# Designing a minibinder against a Mogibacterium timidum deaminase

The target is diaminohydroxyphosphoribosylaminopyrimidine deaminase from Mogibacterium timidum, possibly a single domain of it: MNRKTFDHNHFMREAIHLARKGIGKTSPNPIVGAVIVRNGKIMGRGYHKKFGDWHAEINAIKDTNGNVKGATLYITLEPCCHYGKTPPCVETLIKERIGRVVVGTLDPNPRVNGKGIKTLRSKGIKVDVRILEDECRELNEHYFKFIKSGIPYVTVKYAQTLDGG

The starting design is a 79-residue minibinder: MEEHIENFEYLAKMSKQMAEAFEEIIERLKNGDTSEEFKEKAKHVLLESIYKQEIAREPIKKFRNRFFKEYLGEEVENQ

This is the structural model for those sequences.
């Protein structure tokens, strides 16, 4: 395992621990944690504190000294896309010139899934995905299950029927 | 039955936490807050609440249909 891969797992675990501070306070939003790293050191920490407060990535930026150019953001869930245009979180990351975003898991909402990542990459920001993905998904099991239940599909229904249930 | 409880709990928490966010906006309006920070916060809360209601619509319909069938013995037409 090279040093970069080890470092990604380490910082994502820090983001996971931060996310848990939001348990019970963020509905309908998932719990999310984020850290900003430069030169192997955490510059800022954030999590989504409650519904209506800023998202984790914004709080992590606010926790820094204000200069995050070229830094790496670790975040447990794909940056949000809320408004039908460039999402505020993605727009902020581009404006602040973040150099790399490392994502734990993608958003289960098909309207968001991958769009934030595509936008970041189109602006020259490096994006790594699925770092500690299972642990990041476990943070929001009900949210993922609930959102996915609204996606029309035939395969799951037929599999349940074949089980005899 | 456990899944139905979890879904109702999610909806209850969503309602409570959205109401709390709106109450904070009401308080700042009553206190005469006209700062740019407040305007951005109010915009954020409004747009996020609209978006979250939109993405929950189909999951809520599916939950309703399942609950009606399994607990109330009722079928609901689905498109």
């Amino acid at each position: 395992m090279n040093r970069k891969t080890f470092d990604h797992n380490h910082f994502m675990r820090e983001a996971i621990h931060l996310a848990r501070k939001g348990i019970g306070k963020t509905s309908p939003n998932p719990i999310v944690g984020a850290v900003i790293v430069r030169n192997g050191k955490i510059m800022g920490r954030g999590y989504h504190k409650k519904f209506g407060d800023w998202h984790a990535e914004i709080n992590a930026i606010k926790d820094t000294n204000g200069n995050v150019k070229g830094a790496t953001l670790y975040i447990t869930l794909e940056p949000c896309c809320h408004y039908g245009k460039t999402p505020p979180c993605v727009e902020t990351l581009i404006k602040e010139r973040i150099g790399r975003v490392v994502v734990g898991t993608l958003d289960p909402n098909p309207r968001v899934n991958g769009k934030g990542i595509k936008t970041l990459r189109s602006k020259g920001i490096k994006v790594d995905v699925r770092i500690l993905e299972d642990e990041c998904r476990e943070l929001n099991e009900h949210y993922f299950k609930f959102i996915k239940s609204g996606i029309p599909y035939v395969t799951v229904k037929y599999a349940q029927t074949l089980d005899g249930g | 039955m456990e899944e139905h409880i979890e879904n109702f709990e999610y909806l209850a928490k969503m309602s409570k936490q959205m109401a709390e966010a709106f109450e904070e906006i009401i308080e700042r309006l009553k206190n005469g807050d006209t700062s740019e920070e407040f305007k951005e916060k109010a915009k954020h809360v409004l747009l996020e609440s609209i978006y979250k209601q939109e993405i929950a619509r189909e999951p809520i319909k599916k939950f309703r249909n399942r609950f009606f069938k399994e607990y109330l013995g009722e079928e609901v037409e689905n498109q």

The site on the target combines a helical face, from H142 to G150, with several loops. These include G24 to P30, K50 to H55, the stretch around H82, Y83 and T86, and the one holding N109 and R111.

Every structure and binding outcome here is a computer prediction, not a measurement. The starting design cannot be placed on the target with confidence. Each candidate is made from the best design so far and compared with it.

## The helical face and the neighboring loops

Adding A56→H to the binder should make binding much tighter. With alanine at this position in helix 2, there is no reliable pose. With histidine the complex is defined, and the ring rests against the target's P28, F146 and I147. The larger side chain probably fills a gap between loop and helix that a methyl group cannot span. This candidate becomes the best design so far.

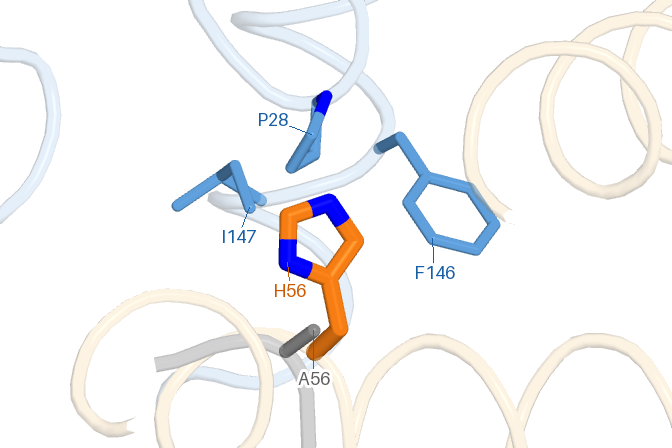
A56→H beside the target's P28, F146 and I147, with the old side chain in gray, the new one in orange and target residues in blue. Dashes in these pictures mark polar contacts in a single prediction; the discussion ignores those that don't recur across predictions.

E48→Q is predicted to be unfavorable for binding. The binder's E48, in helix 2, hydrogen bonds to the target's N29 and H55 and lies against F51 and Y83. Glutamine keeps the F51 contact but trades the others for a hydrogen bond to H82. Since the two side chains are nearly the same size, this polar pocket seems to prefer a charged carboxylate to an amide. E48 stays.

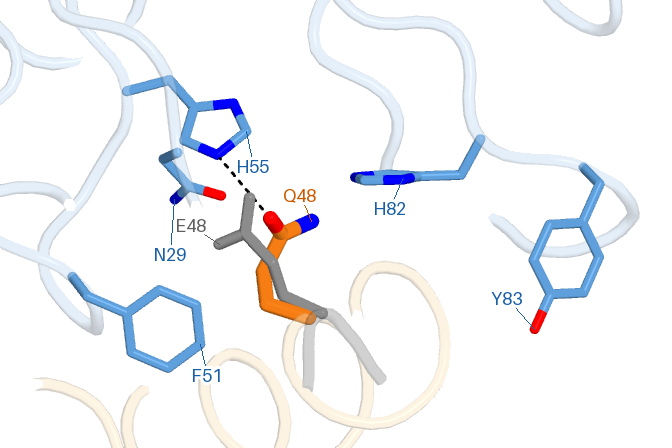
E48→Q among the target's N29, F51, H55, H82 and Y83.

Once N7→D is in the sequence, affinity is expected to be lower. In helix 1, the binder's N7 hydrogen bonds to the target's H142 and touches F146. Aspartate retains only the F146 contact. It may lack the donor that H142 needs, or its charge may be costly beside an aromatic ring. The change is dropped.

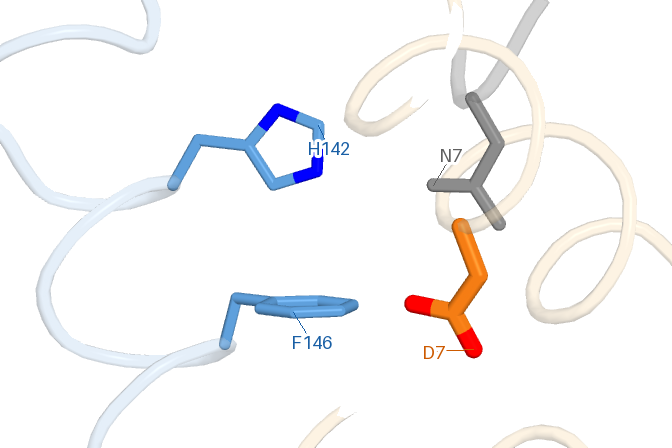
N7→D next to the target's H142 and F146.

Adding I55→K to the binder should make binding much weaker. The binder's I55, in helix 2, leans on the target's I147, and with lysine there the complex no longer has a dependable pose. A likely reason is that a charged group is hard to accommodate at a hydrophobic contact, where it must give up water. I55 remains.

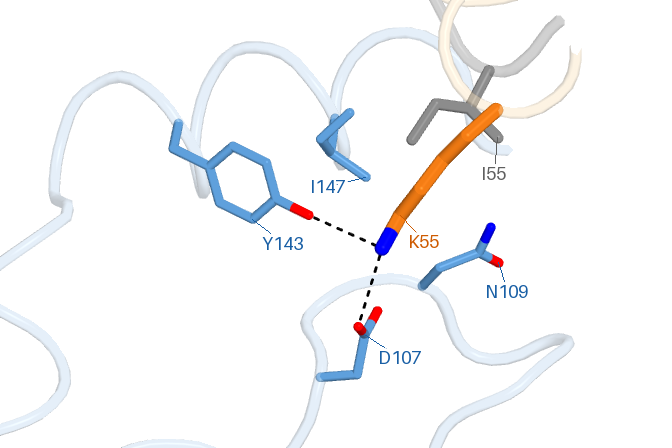
I55→K with the target's D107, N109, Y143 and I147.

The combination of E3→N, L47→V, K52→I and E58→M is unfavorable for predicted binding. In helix 1, N3 loses the salt bridge that E3 makes with the target's K145. In helix 2, I52 still touches the target's P28 but cannot make the lysine's hydrogen bonds to N29 and Y143. V47 and M58 preserve the packing on the target's Y83 and G150, respectively. The lost polar contacts are plausible causes, though no single change can be blamed, and none is kept.

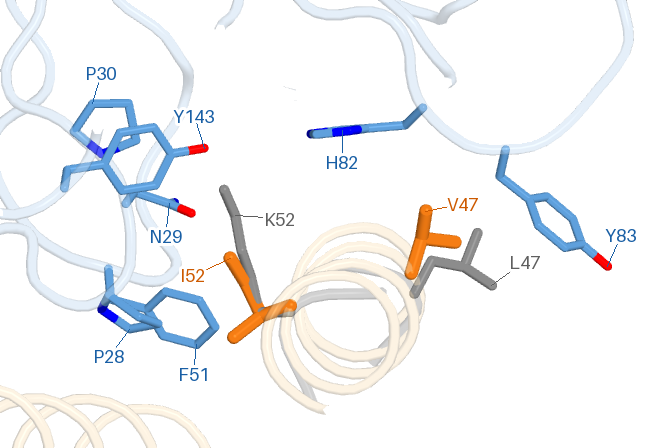
K52→I and L47→V near the target's P28, N29, Y83 and Y143.

## The G24 to P30 loop and the contacts around it

Once Q17→N is in the sequence, modelled affinity is higher. The binder's Q17, in helix 1, hydrogen bonds to the target backbone at G24, T26 and S27. Asparagine bonds to the backbone at K25 and S27 and still packs against K25. Elsewhere, the binder's Y10 and K52 lose hydrogen bonds to the target's P28 and N29, so the contacts alone do not explain the gain. Perhaps the shorter amide fits the loop with less loss of freedom. This is now the best design so far, carrying H56 and N17.

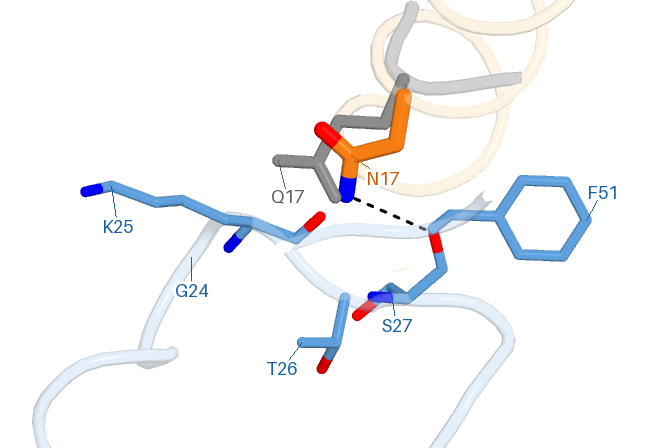
Q17→N against the target's G24, K25, T26 and S27.

Adding I55→M to the binder should make little difference to binding. Methionine meets the target's I147 just as isoleucine does. Together with the lysine result, this suggests that the position needs hydrophobic character more than a particular shape. The design keeps I55.

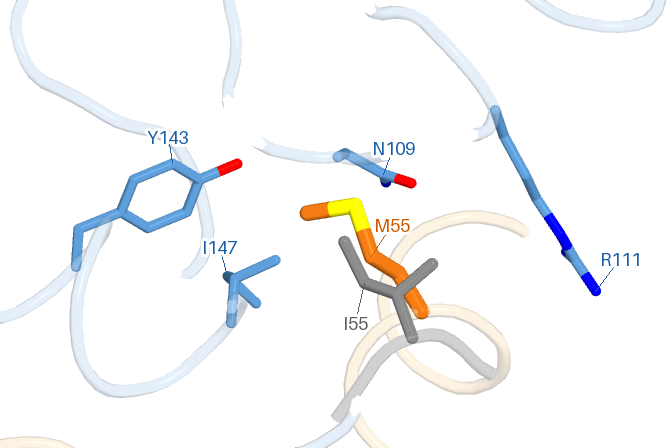
I55→M with the target's N109, R111, Y143 and I147.

K52→Q is predicted to be roughly neutral for binding. The binder's K52 lies along the target's P28 and N29 and hydrogen bonds to Y143. Glutamine stays against P28 and bonds to N29 instead. A long side chain with a polar tip appears sufficient, even without a positive charge. K52 is retained.

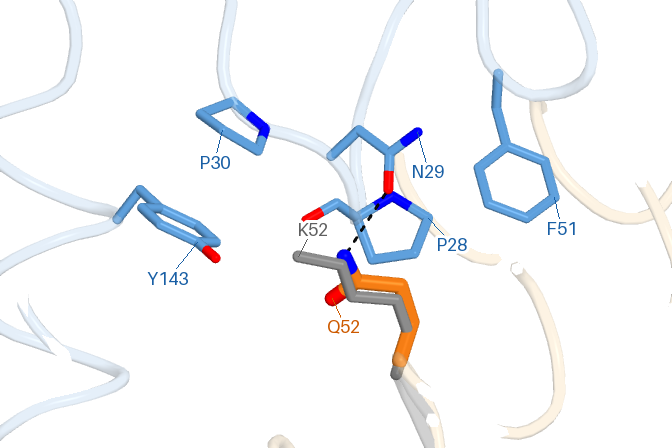
K52→Q beside the target's P28, N29 and Y143.

Once N7→S, N17→D, K41→R and V45→P are in the sequence, affinity is expected to be far lower. No credible pose remains, so there are no new contacts to inspect. In helix 1, the changes replace the amides that bond to the target's H142 and to the backbone of K25 and S27. In helix 2, they replace K41, which pairs with the target's D53, and V45, which sits on G52. Proline may also distort the helix, but this candidate cannot separate the causes. All four changes are discarded.

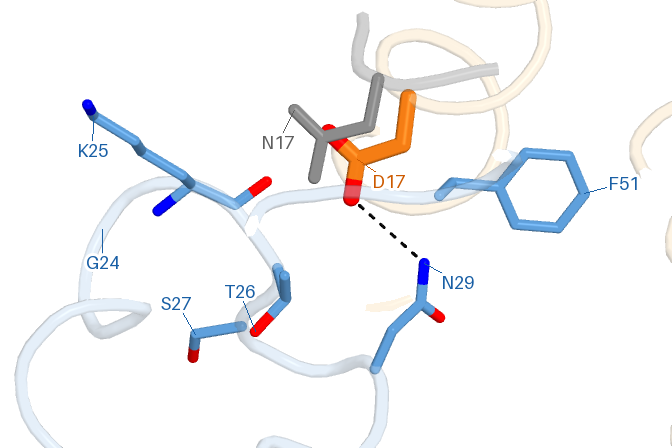
N17→D at the target loop containing G24, K25, T26 and S27.

Adding L11→Y, E24→Q, L47→G and P59→L to the binder should make binding much weaker. In helix 1, Y11 finds no stable partner and Q24 gives up the salt bridge to the target's K50. In helix 2, G47 loses the leucine's packing on the target's Y83 and T86, while L59 reaches only F146, where proline also meets I147 and G150. The damage may be spread across these sites, and the set is not carried forward.

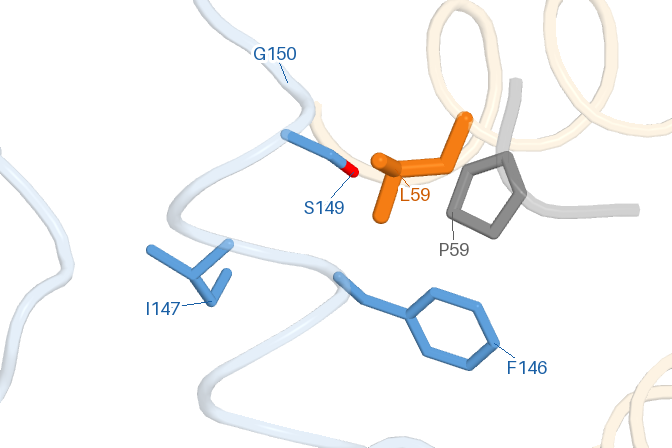
P59→L over the target's F146, I147, S149 and G150.

Together, E6→R, Y10→L, I60→Y and F63→M are unfavorable for predicted binding. In helix 1, R6 gains packing on the target's H142, while L10 keeps H142 and F146 but misses the tyrosine's contact with S27. In helix 2, Y60 only grazes the target's F146, which isoleucine packs against, and M63 loses an already faint contact with it. Poorer coverage of F146 and S27 could explain the result, though the changes are not tested separately. The best design so far stands.

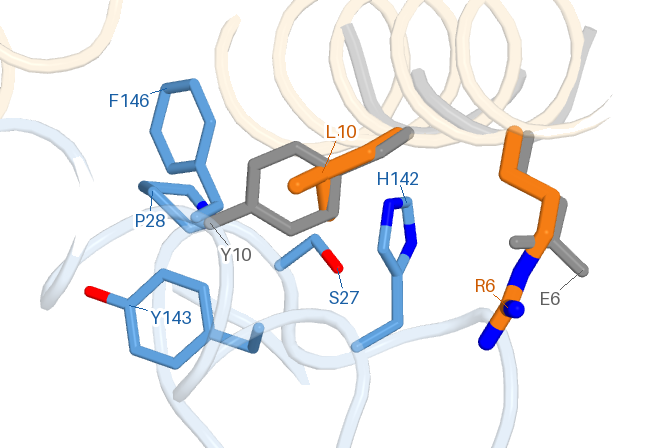
Y10→L and E6→R near the target's S27, H142 and F146.

## The F51 loop, the loop backbone and the rim

Once A21→L is in the sequence, modelled affinity is far lower. The binder's A21, in helix 1, sits against the target's F51. Leucine reaches G52 as well, but the binder's M18 and K41 lose their packing on the target's P28 and W54. The bulkier side chain probably wedges the surfaces apart, so an added local contact costs fit elsewhere. A21 stays.

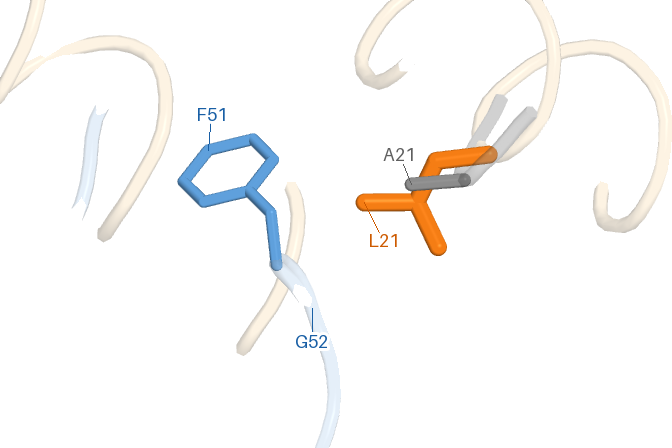
A21→L against the target's F51 and G52.

Adding N17→H to the binder should leave binding about the same. Asparagine bonds to the target backbone at K25 and S27, whereas histidine bonds at G24 and S27 and packs on K25 and S27. Both can donate and accept hydrogen bonds while uncharged, which may be why either suits the loop. N17 is kept.

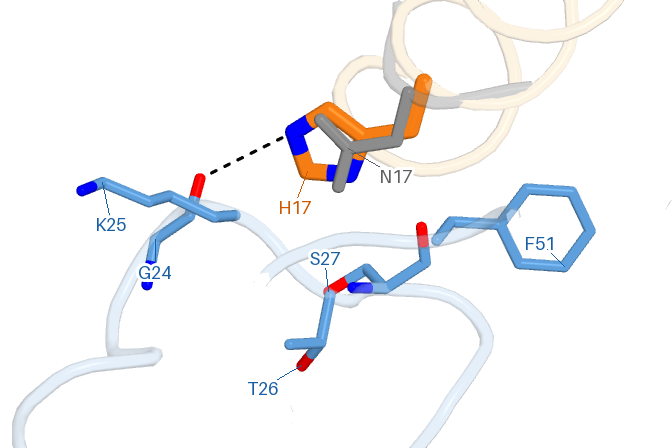
N17→H with the target's G24, K25, T26 and S27.

N17→D, this time alone, is predicted to be strongly unfavorable for binding. Aspartate still hydrogen bonds to the target backbone, now at T26 and S27, but the binder's Y10 and M14 lose their packing on S27. Unlike glutamine, asparagine and histidine, it has no side-chain donor, and its negative charge may sit poorly near the loop's carbonyl oxygens. This change could account for much of the earlier loss when it came with N7→S, K41→R and V45→P, though that does not clear the others. It is rejected.

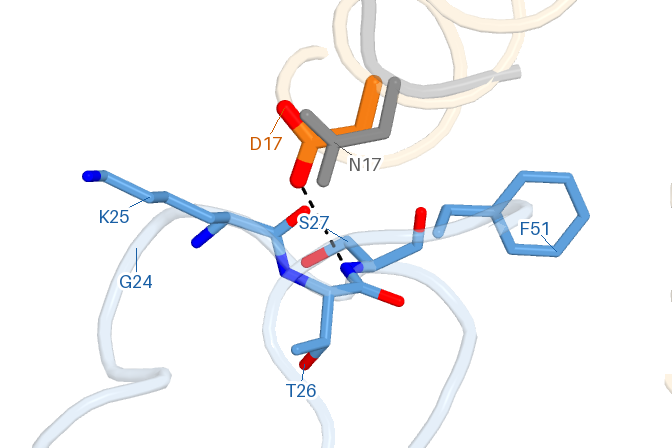
N17→D beside the target's G24, K25, T26 and S27.

Once E54→Q is in the sequence, affinity is expected to be essentially unchanged. The binder's E54, in helix 2, forms a salt bridge with the target's R111, while glutamine has no lasting contact. The pair apparently contributes little, as is common for salt bridges exposed to water. E54 remains.

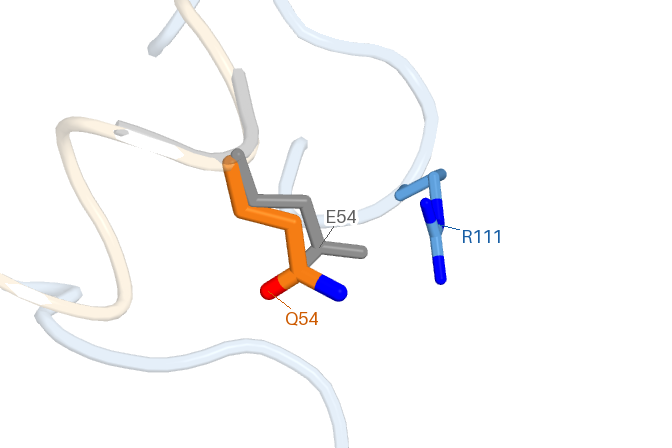
E54→Q near the target's R111.

Adding K13→E, I25→V, L47→N and Q53→M to the binder should make binding tighter. In helix 1, K13 only brushes the target's G24 and S27, whereas E13 packs against both and hydrogen bonds to S27. In helix 2, N47 keeps the leucine's contact with the target's Y83 and turns packing on T86 into a hydrogen bond. Binder positions 25 and 53 make no steady contact before or after, but the binder's N17 gains a bond to the target backbone at G24. The new polar contacts are a reasonable explanation, although the credit belongs to the set. All four changes enter the best design so far.

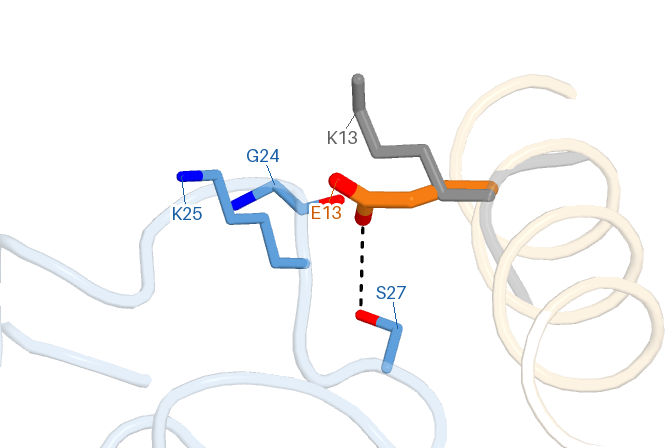
K13→E at the target's G24, K25 and S27.

I55→M, in this updated design, is neutral for predicted binding. Methionine again takes over the contact with the target's I147, and the binder's E13 picks up a hydrogen bond to the target backbone at G24 without clear benefit. I55 stays.

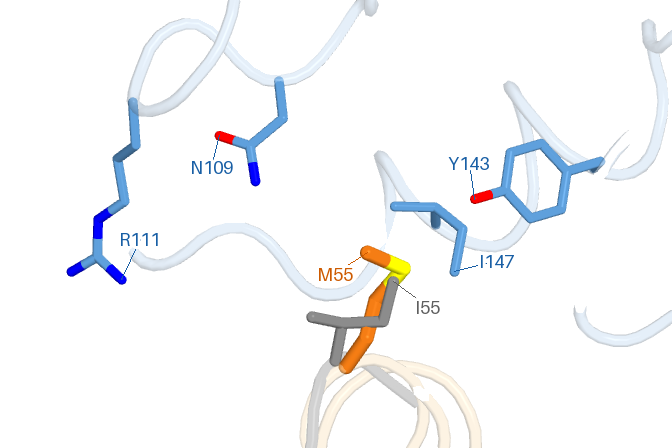
I55→M alongside the target's N109, R111, Y143 and I147.

Once A21→T, E40→K, I55→L and I60→L are in the sequence, modelled affinity is about the same. In helix 1, T21 replaces packing on the target's F51 with a hydrogen bond to its backbone. In helix 2, K40 is as marginal to the target's W54 as E40 is, L55 touches N109 as well as I147, and L60 keeps the F146 contact. The binder's H44 and N47 lose packing on the target's G52 and Y83. Each change may be harmless, or gains and losses may cancel. None is adopted.

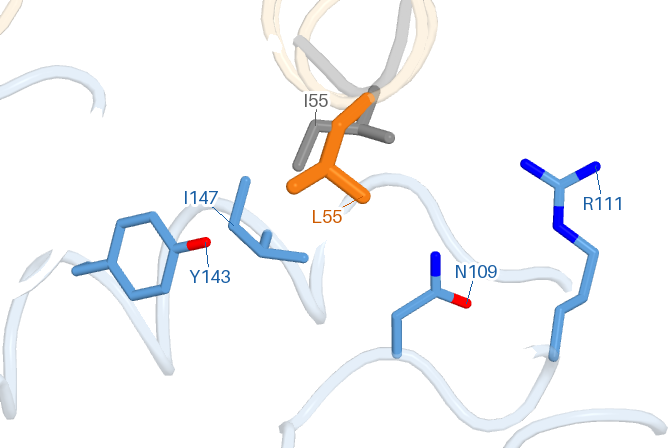
I55→L with the target's N109, R111, Y143 and I147.

## The whole interface

The best design overall carries K13→E, Q17→N, I25→V, L47→N, Q53→M and A56→H. It has a confident pose and is predicted to bind far better than the start.

Its sequence is: MEEHIENFEYLAEMSKNMAEAFEEVIERLKNGDTSEEFKEKAKHVLNESIYKMEIHREPIKKFRNRFFKEYLGEEVENQ

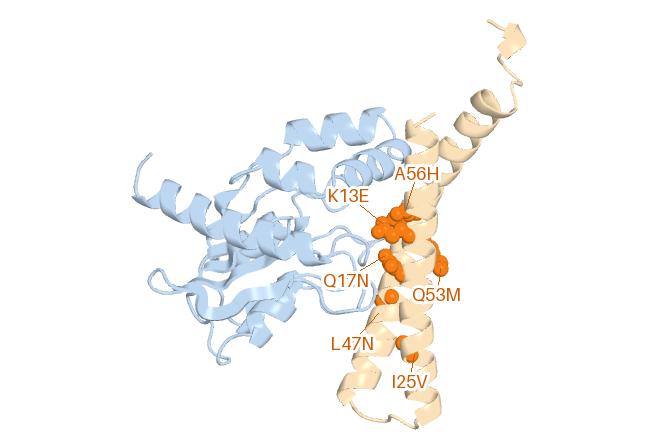
The final complex, with the target in pale blue, the binder in pale orange and side chains that differ from the start as orange spheres.

On the target's P28, F146 and I147, the predictions favor close packing. Histidine at binder position 56 gives the largest gain over what it replaces. Beside it, binder position 55 needs a hydrophobic side chain such as isoleucine or methionine. The binder's Y10, P59 and I60 also cover F146, although they are varied only in groups.

On the target's loops, the predictions favor well-matched polar groups. Binder position 17 does best with asparagine or histidine against the backbone of G24 to S27. Binder position 48 prefers glutamate among the target's N29, H55, H82 and Y83, and position 52 accepts lysine or glutamine. The binder's E13 and N47 add hydrogen bonds, with support only as part of a set. Back on the helical face, binder position 7 prefers asparagine beside the target's H142, while the salt bridge from binder position 54 to the target's R111 appears dispensable.

The predictions argue against aspartate at binder positions 7 and 17, glutamine at 48 and lysine at 55. They also argue against leucine at binder position 21, where the target's F51 seems to leave room only for a small side chain.